The target was a MoaD/ThiS family protein from Chloroflexota, or possibly one domain of it: MTEQTADNVLVTLRKQQWRVEPGKTARQIMEELDLNPENFLTMINGQLTDDSTRLKAGDHLKLIAVISGGEHAA

The starting binder was a nanobody (VHH): QVQLQESGGGLVQPGGSLRLSCAASGSISSFLIVGWYRQAPGKQRELVAAIVSNGSTYYADSVKGRFTISRDNAKNTVYLQMNSLKPEDTAVYYCTAIYDGEFGDYWGQGTQVTVSS

This is the structural model for those sequences.
Amino acid sequence: MTEQTADNVLVTLRKQQWRVEPGKTARQIMEELDLNPENFLTMINGQLTDDSTRLKAGDHLKLIAVISGGEHAA
Amino acid sequence: QVQLQESGGGLVQPGGSLRLSCAASGSISSFLIVGWYRQAPGKQRELVAAIVSNGSTYYADSVKGRFTISRDNAKNTVYLQMNSLKPEDTAVYYCTAIYDGEFGDYWGQGTQVTVSS
Repeated sequence: MTEQTADNVLVTLRKQQWRVEPGKTARQIMEELDLNPENFLTMINGQLTDDSTRLKAGDHLKLIAVISGGEHAA
Repeated sequence: QVQLQESGGGLVQPGGSLRLSCAASGSISSFLIVGWYRQAPGKQRELVAAIVSNGSTYYADSVKGRFTISRDNAKNTVYLQMNSLKPEDTAVYYCTAIYDGEFGDYWGQGTQVTVSS
């Protein structure tokens, strides 16, 4: 059976992968995965985008962790 | 191991411009993303701008239209052009880079930007 990757959104964070339904924004996807959107940049198909962009079937959403330094002020 | 060195900070009046430079001791072409963070006293670090190896860019909403990030692989340097500076841009600006995975693998020492009359 051929994989139906064109029907879903592939989400990656480092070596982790998820497949999610299309039509949601990157922010909504991160919230579903219990990830804090403020901790990530989003790349869709190799392009940095804001997290309000909706994912289409066959898209690849790559999440890139960013560092927030406010927790431990100097 | 790669070191990052920021420069170009200083004191400037509101409305002025500064250009920050981030020079690397190793090749920056091997980094997936290079970015600029800033931190004002008592505040959290904020990612201001980033540039991907393929040229794609990110800007925080607070700086869109005023700041421009660019990279020059031949000079091993990433630049942050800051125009129309405001007092709220006052902060220490840090260059940081990532090979693959997460920001913060490599940090510079920071350069102070002060916007004040």

In the starting model, the site combined a hydrophobic patch (target L41, L48, I64, V66 and I67) with target K62 and several exposed backbone groups. The nanobody met it with all three CDR loops and with framework residues. Numbering is sequential along each chain rather than by an antibody scheme.

The structures and changes in binding described here were all computed, not measured. Each step mutated the parent sequence, meaning the best design up to that point.

## Step 1: I33K/Y58N

Binder I33, in CDR1, lay against target I64, and binder Y58, in CDR2, against target L41. As a result of I33K/Y58N, affinity was predicted to be lost, and the parent sequence was kept. The variant could not be placed reliably on the target. Polar groups had replaced two hydrophobic contacts, a plausible cause, though neither mutation was tested alone.

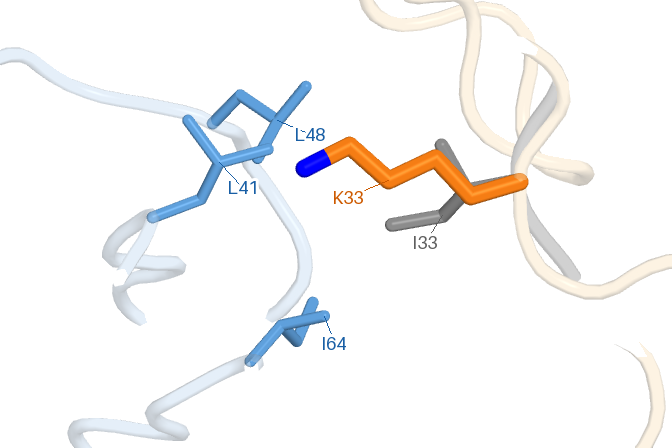
I33K overlaid on the parent pose near target L41, L48 and I64, with the old side chain gray, the new one orange and target residues blue. Here and below, any dashes link polar atoms that lie close in one sampled model; some don't hold up in repeat predictions, and the text doesn't count them.

## Step 2: N54T/T57I

In CDR2, binder N54 hydrogen-bonded to the backbone of target G46, while binder T57 only grazed target L48. For the N54T/T57I variant, binding was expected to be on par with that of the parent sequence, which stayed. T54 preserved the hydrogen bond, and I57 remained at the margin, probably too peripheral for its added hydrophobicity to count.

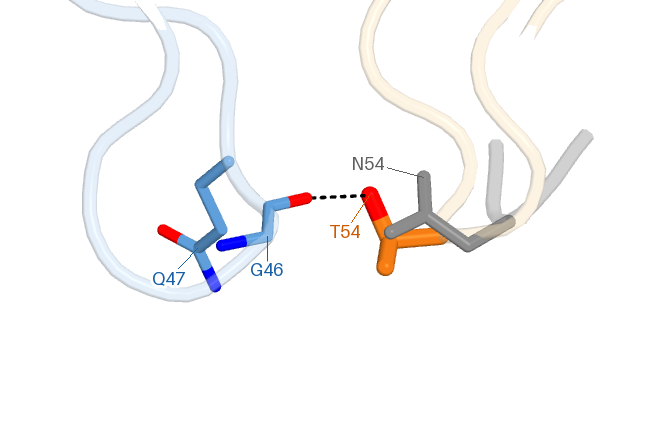
N54T beside target G46 and Q47.

## Step 3: N54D/I98E

Binder N54 again gave way, together with I98, a CDR3 residue resting on target I64. In this binder, N54D/I98E greatly boosted predicted binding, and the variant became the parent sequence.

E98 formed a salt bridge with target K62, whereas D54 lost the hydrogen bond and merely brushed target G46 and Q47. The pose shifted: binder Q44 met target I67, binder V52 reached target M43, and binder L47 made a backbone-to-backbone hydrogen bond with target V66. The new charge pair and the reseating probably both helped, but this step could not divide the credit between the mutations.

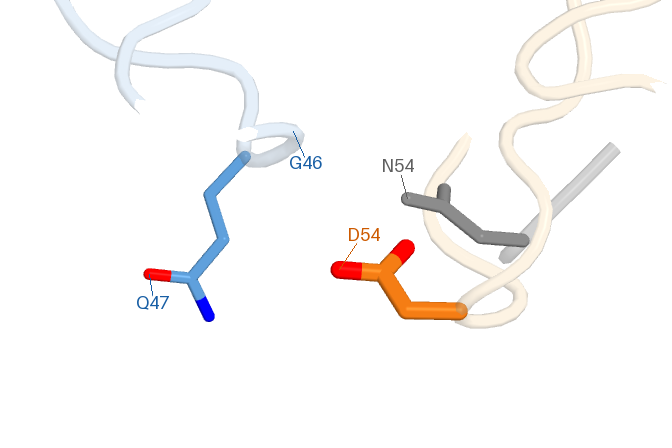
N54D beside target G46 and Q47.

## Step 4: D105I

Binder D105, in CDR3, held a salt bridge with target R14. With D105I, affinity was predicted to decrease sharply, so the parent sequence stood. No dependable pose emerged. Isoleucine cannot pair with the arginine's charge, and in this background nothing appeared to compensate.

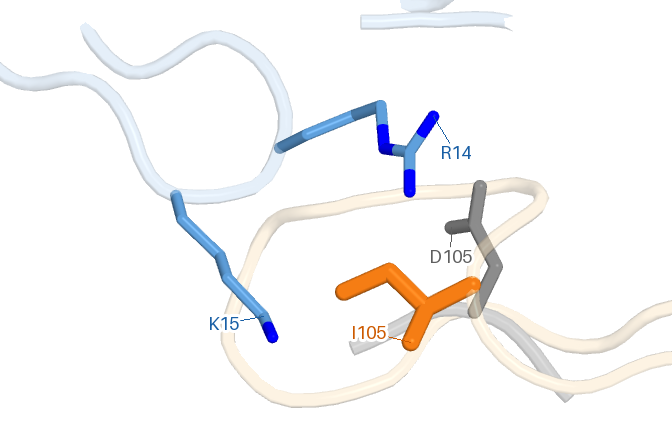
D105I overlaid on the parent pose near target R14 and K15.

## Step 5: F31L

Binder F31, in CDR1, had no lasting contact with the target. Set against the parent sequence, the F31L variant was indistinguishable in computed binding and was not adopted. L31 likewise stayed clear of the target, which probably explains the tolerance. A hydrogen bond appeared between the backbone of binder G104 and target R14, without evident benefit.

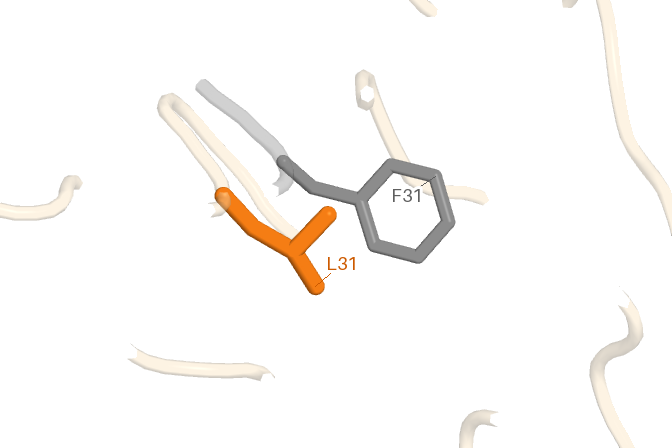
F31L, with no target residue close enough to be drawn.

## Step 6: E98M/G101Q

In CDR3, binder E98 was paired with target K62, and binder G101 lightly touched target R14 and K62. As a result of E98M/G101Q, modelled affinity fell, and the parent sequence was retained.

M98 settled on target I64, as the original isoleucine had, and Q101 skimmed target R14 and K15. The pose moved, regaining some starting contacts but losing those of binder Y37, Q44 and R45 with target A65, I67 and S68, respectively. Hydrophobic packing at 98 seemed a poor substitute for the salt bridge, although G101Q may have contributed.

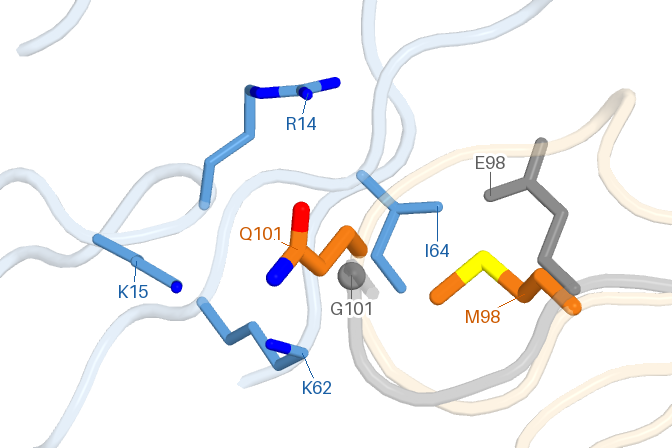
E98M/G101Q near target R14, K15, K62 and I64, with the old binder laid onto the new pose.

## Step 7: L32Y/D105Y

Binder L32, in CDR1, sat against target M43 and K62, while binder D105 bridged to target R14. The L32Y/D105Y variant was expected to bind more weakly than the parent sequence and was dropped. Y32 kept only the contact with M43, and Y105 made glancing contact with target R14 and E71. Each aromatic ring gave up an interaction, and either loss could have mattered.

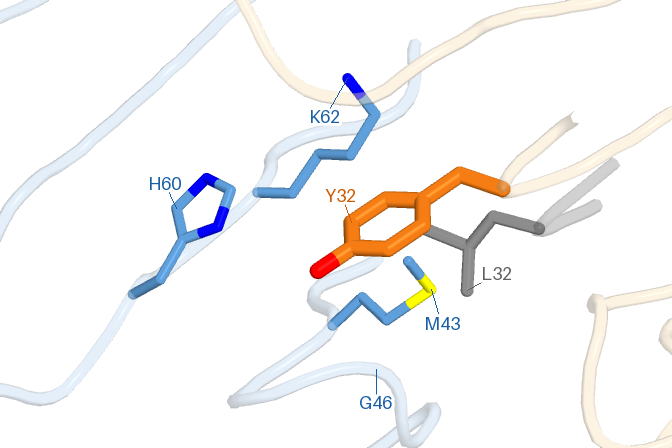
L32Y beside target M43, G46, H60 and K62.

## Step 8: E98G/D105N

Binder E98 and D105 formed salt bridges with target K62 and R14, respectively. In this binder, E98G/D105N reduced predicted binding, leaving the parent sequence in place. Neither new residue held a steady contact. Binder D100 took up the pairing with K62, but the pose shifted and shed the same framework contacts as in step 6. An acid at 100 apparently could not make up for the two removed.

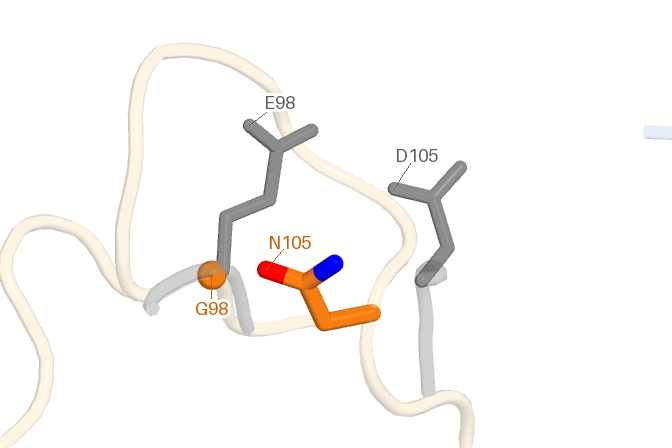
E98G/D105N, with the old binder laid onto the new pose and no target residue close enough to be drawn.

## Step 9: S53R/D105I

Binder S53, in CDR2, made no regular contact with the target, and binder D105 still paired with target R14. With S53R/D105I, affinity was predicted to increase, and both mutations entered the parent sequence.

I105 lay against R14, whose long side chain offers nonpolar surface as well as charge. R53 found no steady partner. Since D105I alone had fared very poorly in the same parent, the difference lay with S53R, but the contacts did not explain how it acted.

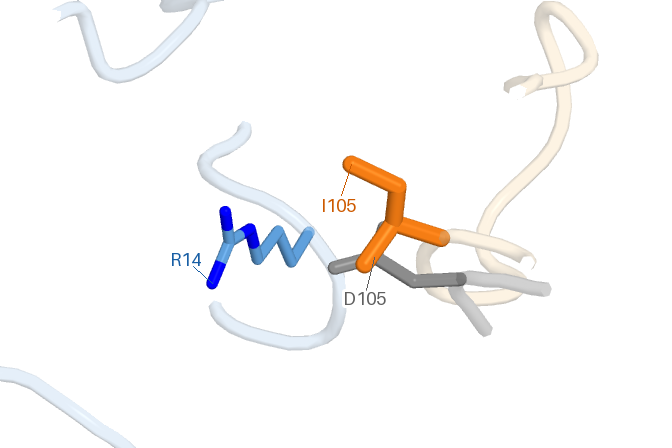
D105I beside target R14.

## Step 10: G55D/S56D

In CDR2, binder G55 had no stable target contact, and binder S56 just reached target L48. Against the parent sequence, the G55D/S56D variant was far inferior in computed binding and was discarded. Its placement was uncertain. Three consecutive aspartates at 54 to 56 may have repelled one another beside a hydrophobic surface, or the turn may have needed glycine's flexibility.

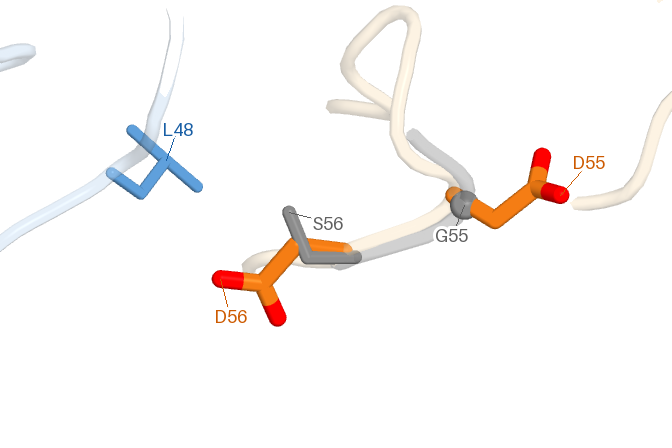
G55D/S56D overlaid on the parent pose near target L48.

## Step 11: I33S/T57I

Binder I33 covered target I64, and binder T57 lay at the edge of target L48. As a result of I33S/T57I, much predicted affinity was lost, and the parent sequence remained. The model offered no trustworthy pose. T57I had been tolerated in step 2, albeit in another background, so suspicion fell on I33S: serine, like lysine earlier, is a poor partner for an isoleucine.

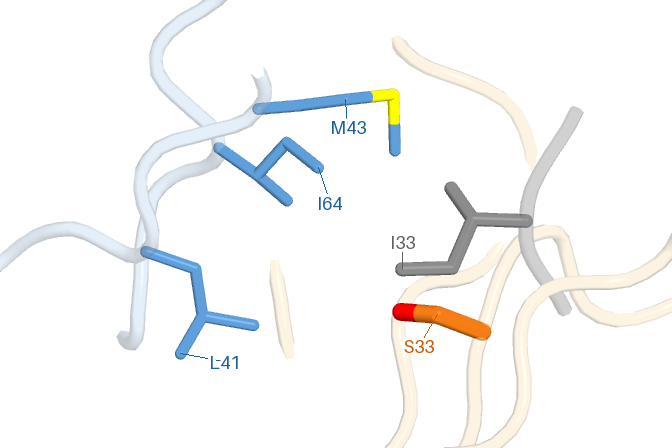
I33S beside target L41, M43 and I64.

## Step 12: V52Q

Binder V52, in CDR2, nestled against target M43 and L48. For the V52Q variant, binding was expected to be much weaker than that of the parent sequence, which was kept.

Q52 retained both contacts and added a hydrogen bond to the backbone of target G46. The pose shifted, however, and despite some new contacts, binder L32, Y37 and Q44 lost their holds on target G46, A65 and I67, respectively. The longer, polar side chain probably could not fit without displacing the rest of the interface.

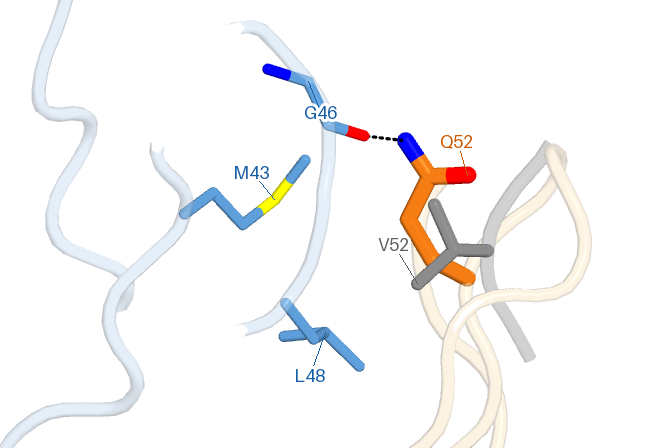
V52Q beside target M43, G46 and L48.

## Step 13: S56K/Y58F

Binder S56 grazed target L48, and binder Y58 rested on target L41. In this binder, S56K/Y58F severely reduced predicted binding and was not carried forward. No clear pose was found. Phenylalanine preserves the ring, so the missing hydroxyl or the long, charged lysine could have been responsible. Charge at 56 had also featured in step 10.

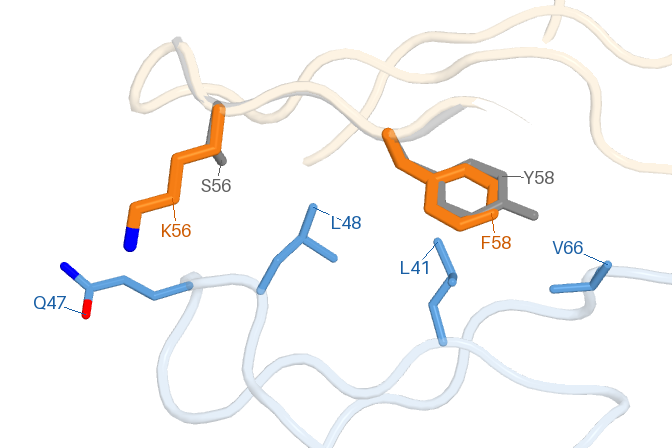
S56K/Y58F overlaid on the parent pose near target L41, Q47, L48 and V66.

## Step 14: E98N

Binder E98 lay along target K62 and paired with its charge. With E98N, affinity was predicted to drop steeply, so the parent sequence was unchanged. The complex could not be modelled with confidence. This lone mutation isolated the value of E98, probably its charge and reach, in agreement with the methionine and glycine variants.

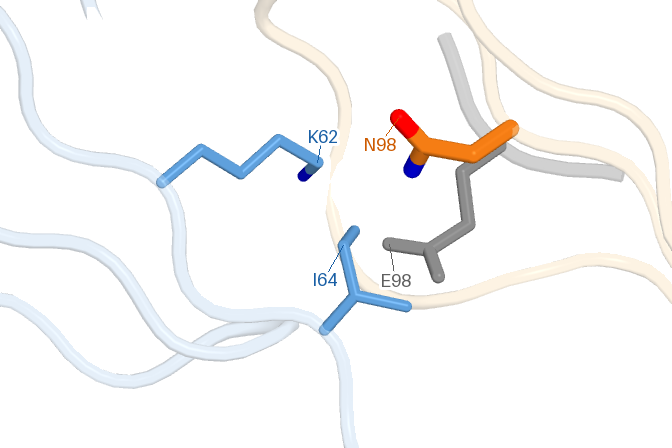
E98N overlaid on the parent pose near target K62 and I64.

## Step 15: F103L

Binder F103, in CDR3, made only slight contact with target R14 and K15. Compared with the parent sequence, the F103L variant was superior in computed binding and replaced it.

L103 fitted against target T12 and K15. Target R14 gained a hydrogen bond from binder Y37 and a backbone-to-backbone one with binder G104. The smaller, more flexible side chain probably let the loop settle closer to this edge of the site.

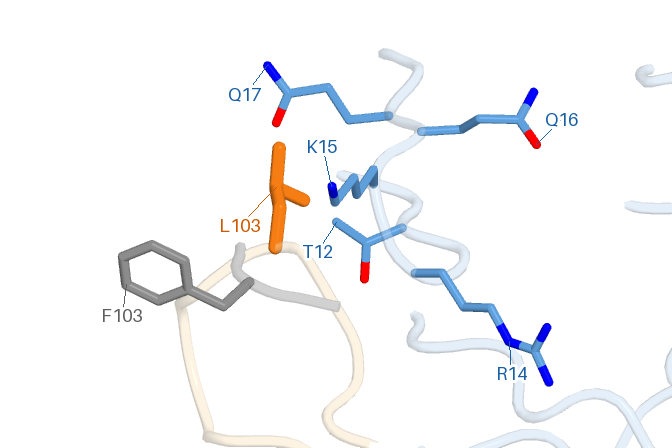
F103L beside target T12, R14, K15, Q16 and Q17.

## Step 16: L32Y/Y58R

Binder L32 contacted target M43, G46 and K62, and binder Y58 covered target L41. As a result of L32Y/Y58R, predicted affinity fell heavily, and the parent sequence was retained. The pose was unresolved. Tyrosine may have crowded position 32, and arginine brought charge to a hydrophobic contact, but their effects could not be separated.

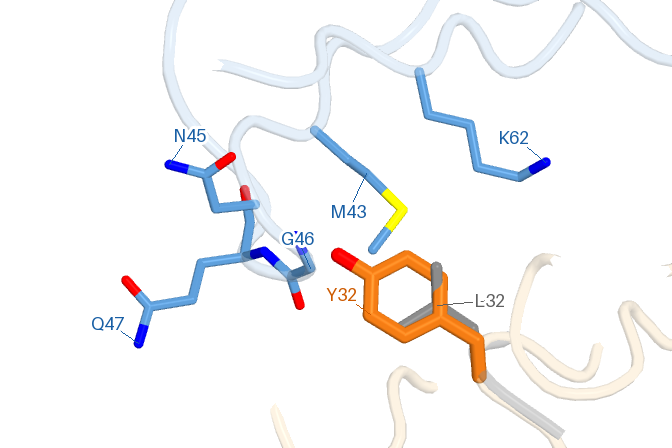
L32Y overlaid on the parent pose near target M43, N45, G46, Q47 and K62.

## The design and its target

The best design, from step 15, carried S53R/N54D/I98E/F103L/D105I. It had a confidently modelled interface and was predicted to bind far better than the starting nanobody.

Its sequence was: QVQLQESGGGLVQPGGSLRLSCAASGSISSFLIVGWYRQAPGKQRELVAAIVRDGSTYYADSVKGRFTISRDNAKNTVYLQMNSLKPEDTAVYYCTAEYDGELGIYWGQGTQVTVSS

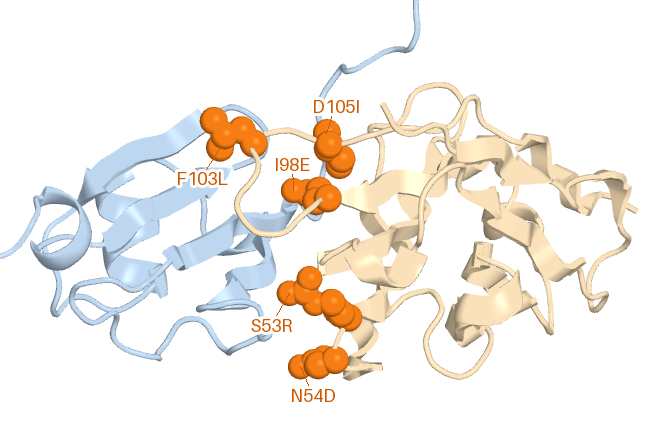
The final complex, with the target pale blue, the binder pale orange and side chains that differ from the start as orange spheres.

The predictions favored a hydrophobic center, with binder L32 on target M43, I33 on target I64, V52 on target M43 and L48, and Y58 on target L41. Beside it, they favored glutamate at binder 98 to pair with target K62. Binder framework residues Y37, Q44, R45 and L47, never mutated, held the target stretch from A65 to S68, largely through its backbone. At the edge, leucine at binder 103 suited target T12 and K15, while isoleucine at 105 suited target R14 only when accompanied by S53R.

The models argued against glutamine at binder 52 and against giving up E98. Less directly, since these mutations came in pairs, they disfavored polar residues at 33, tyrosine at 32, charges at 55 or 56, and replacement of Y58.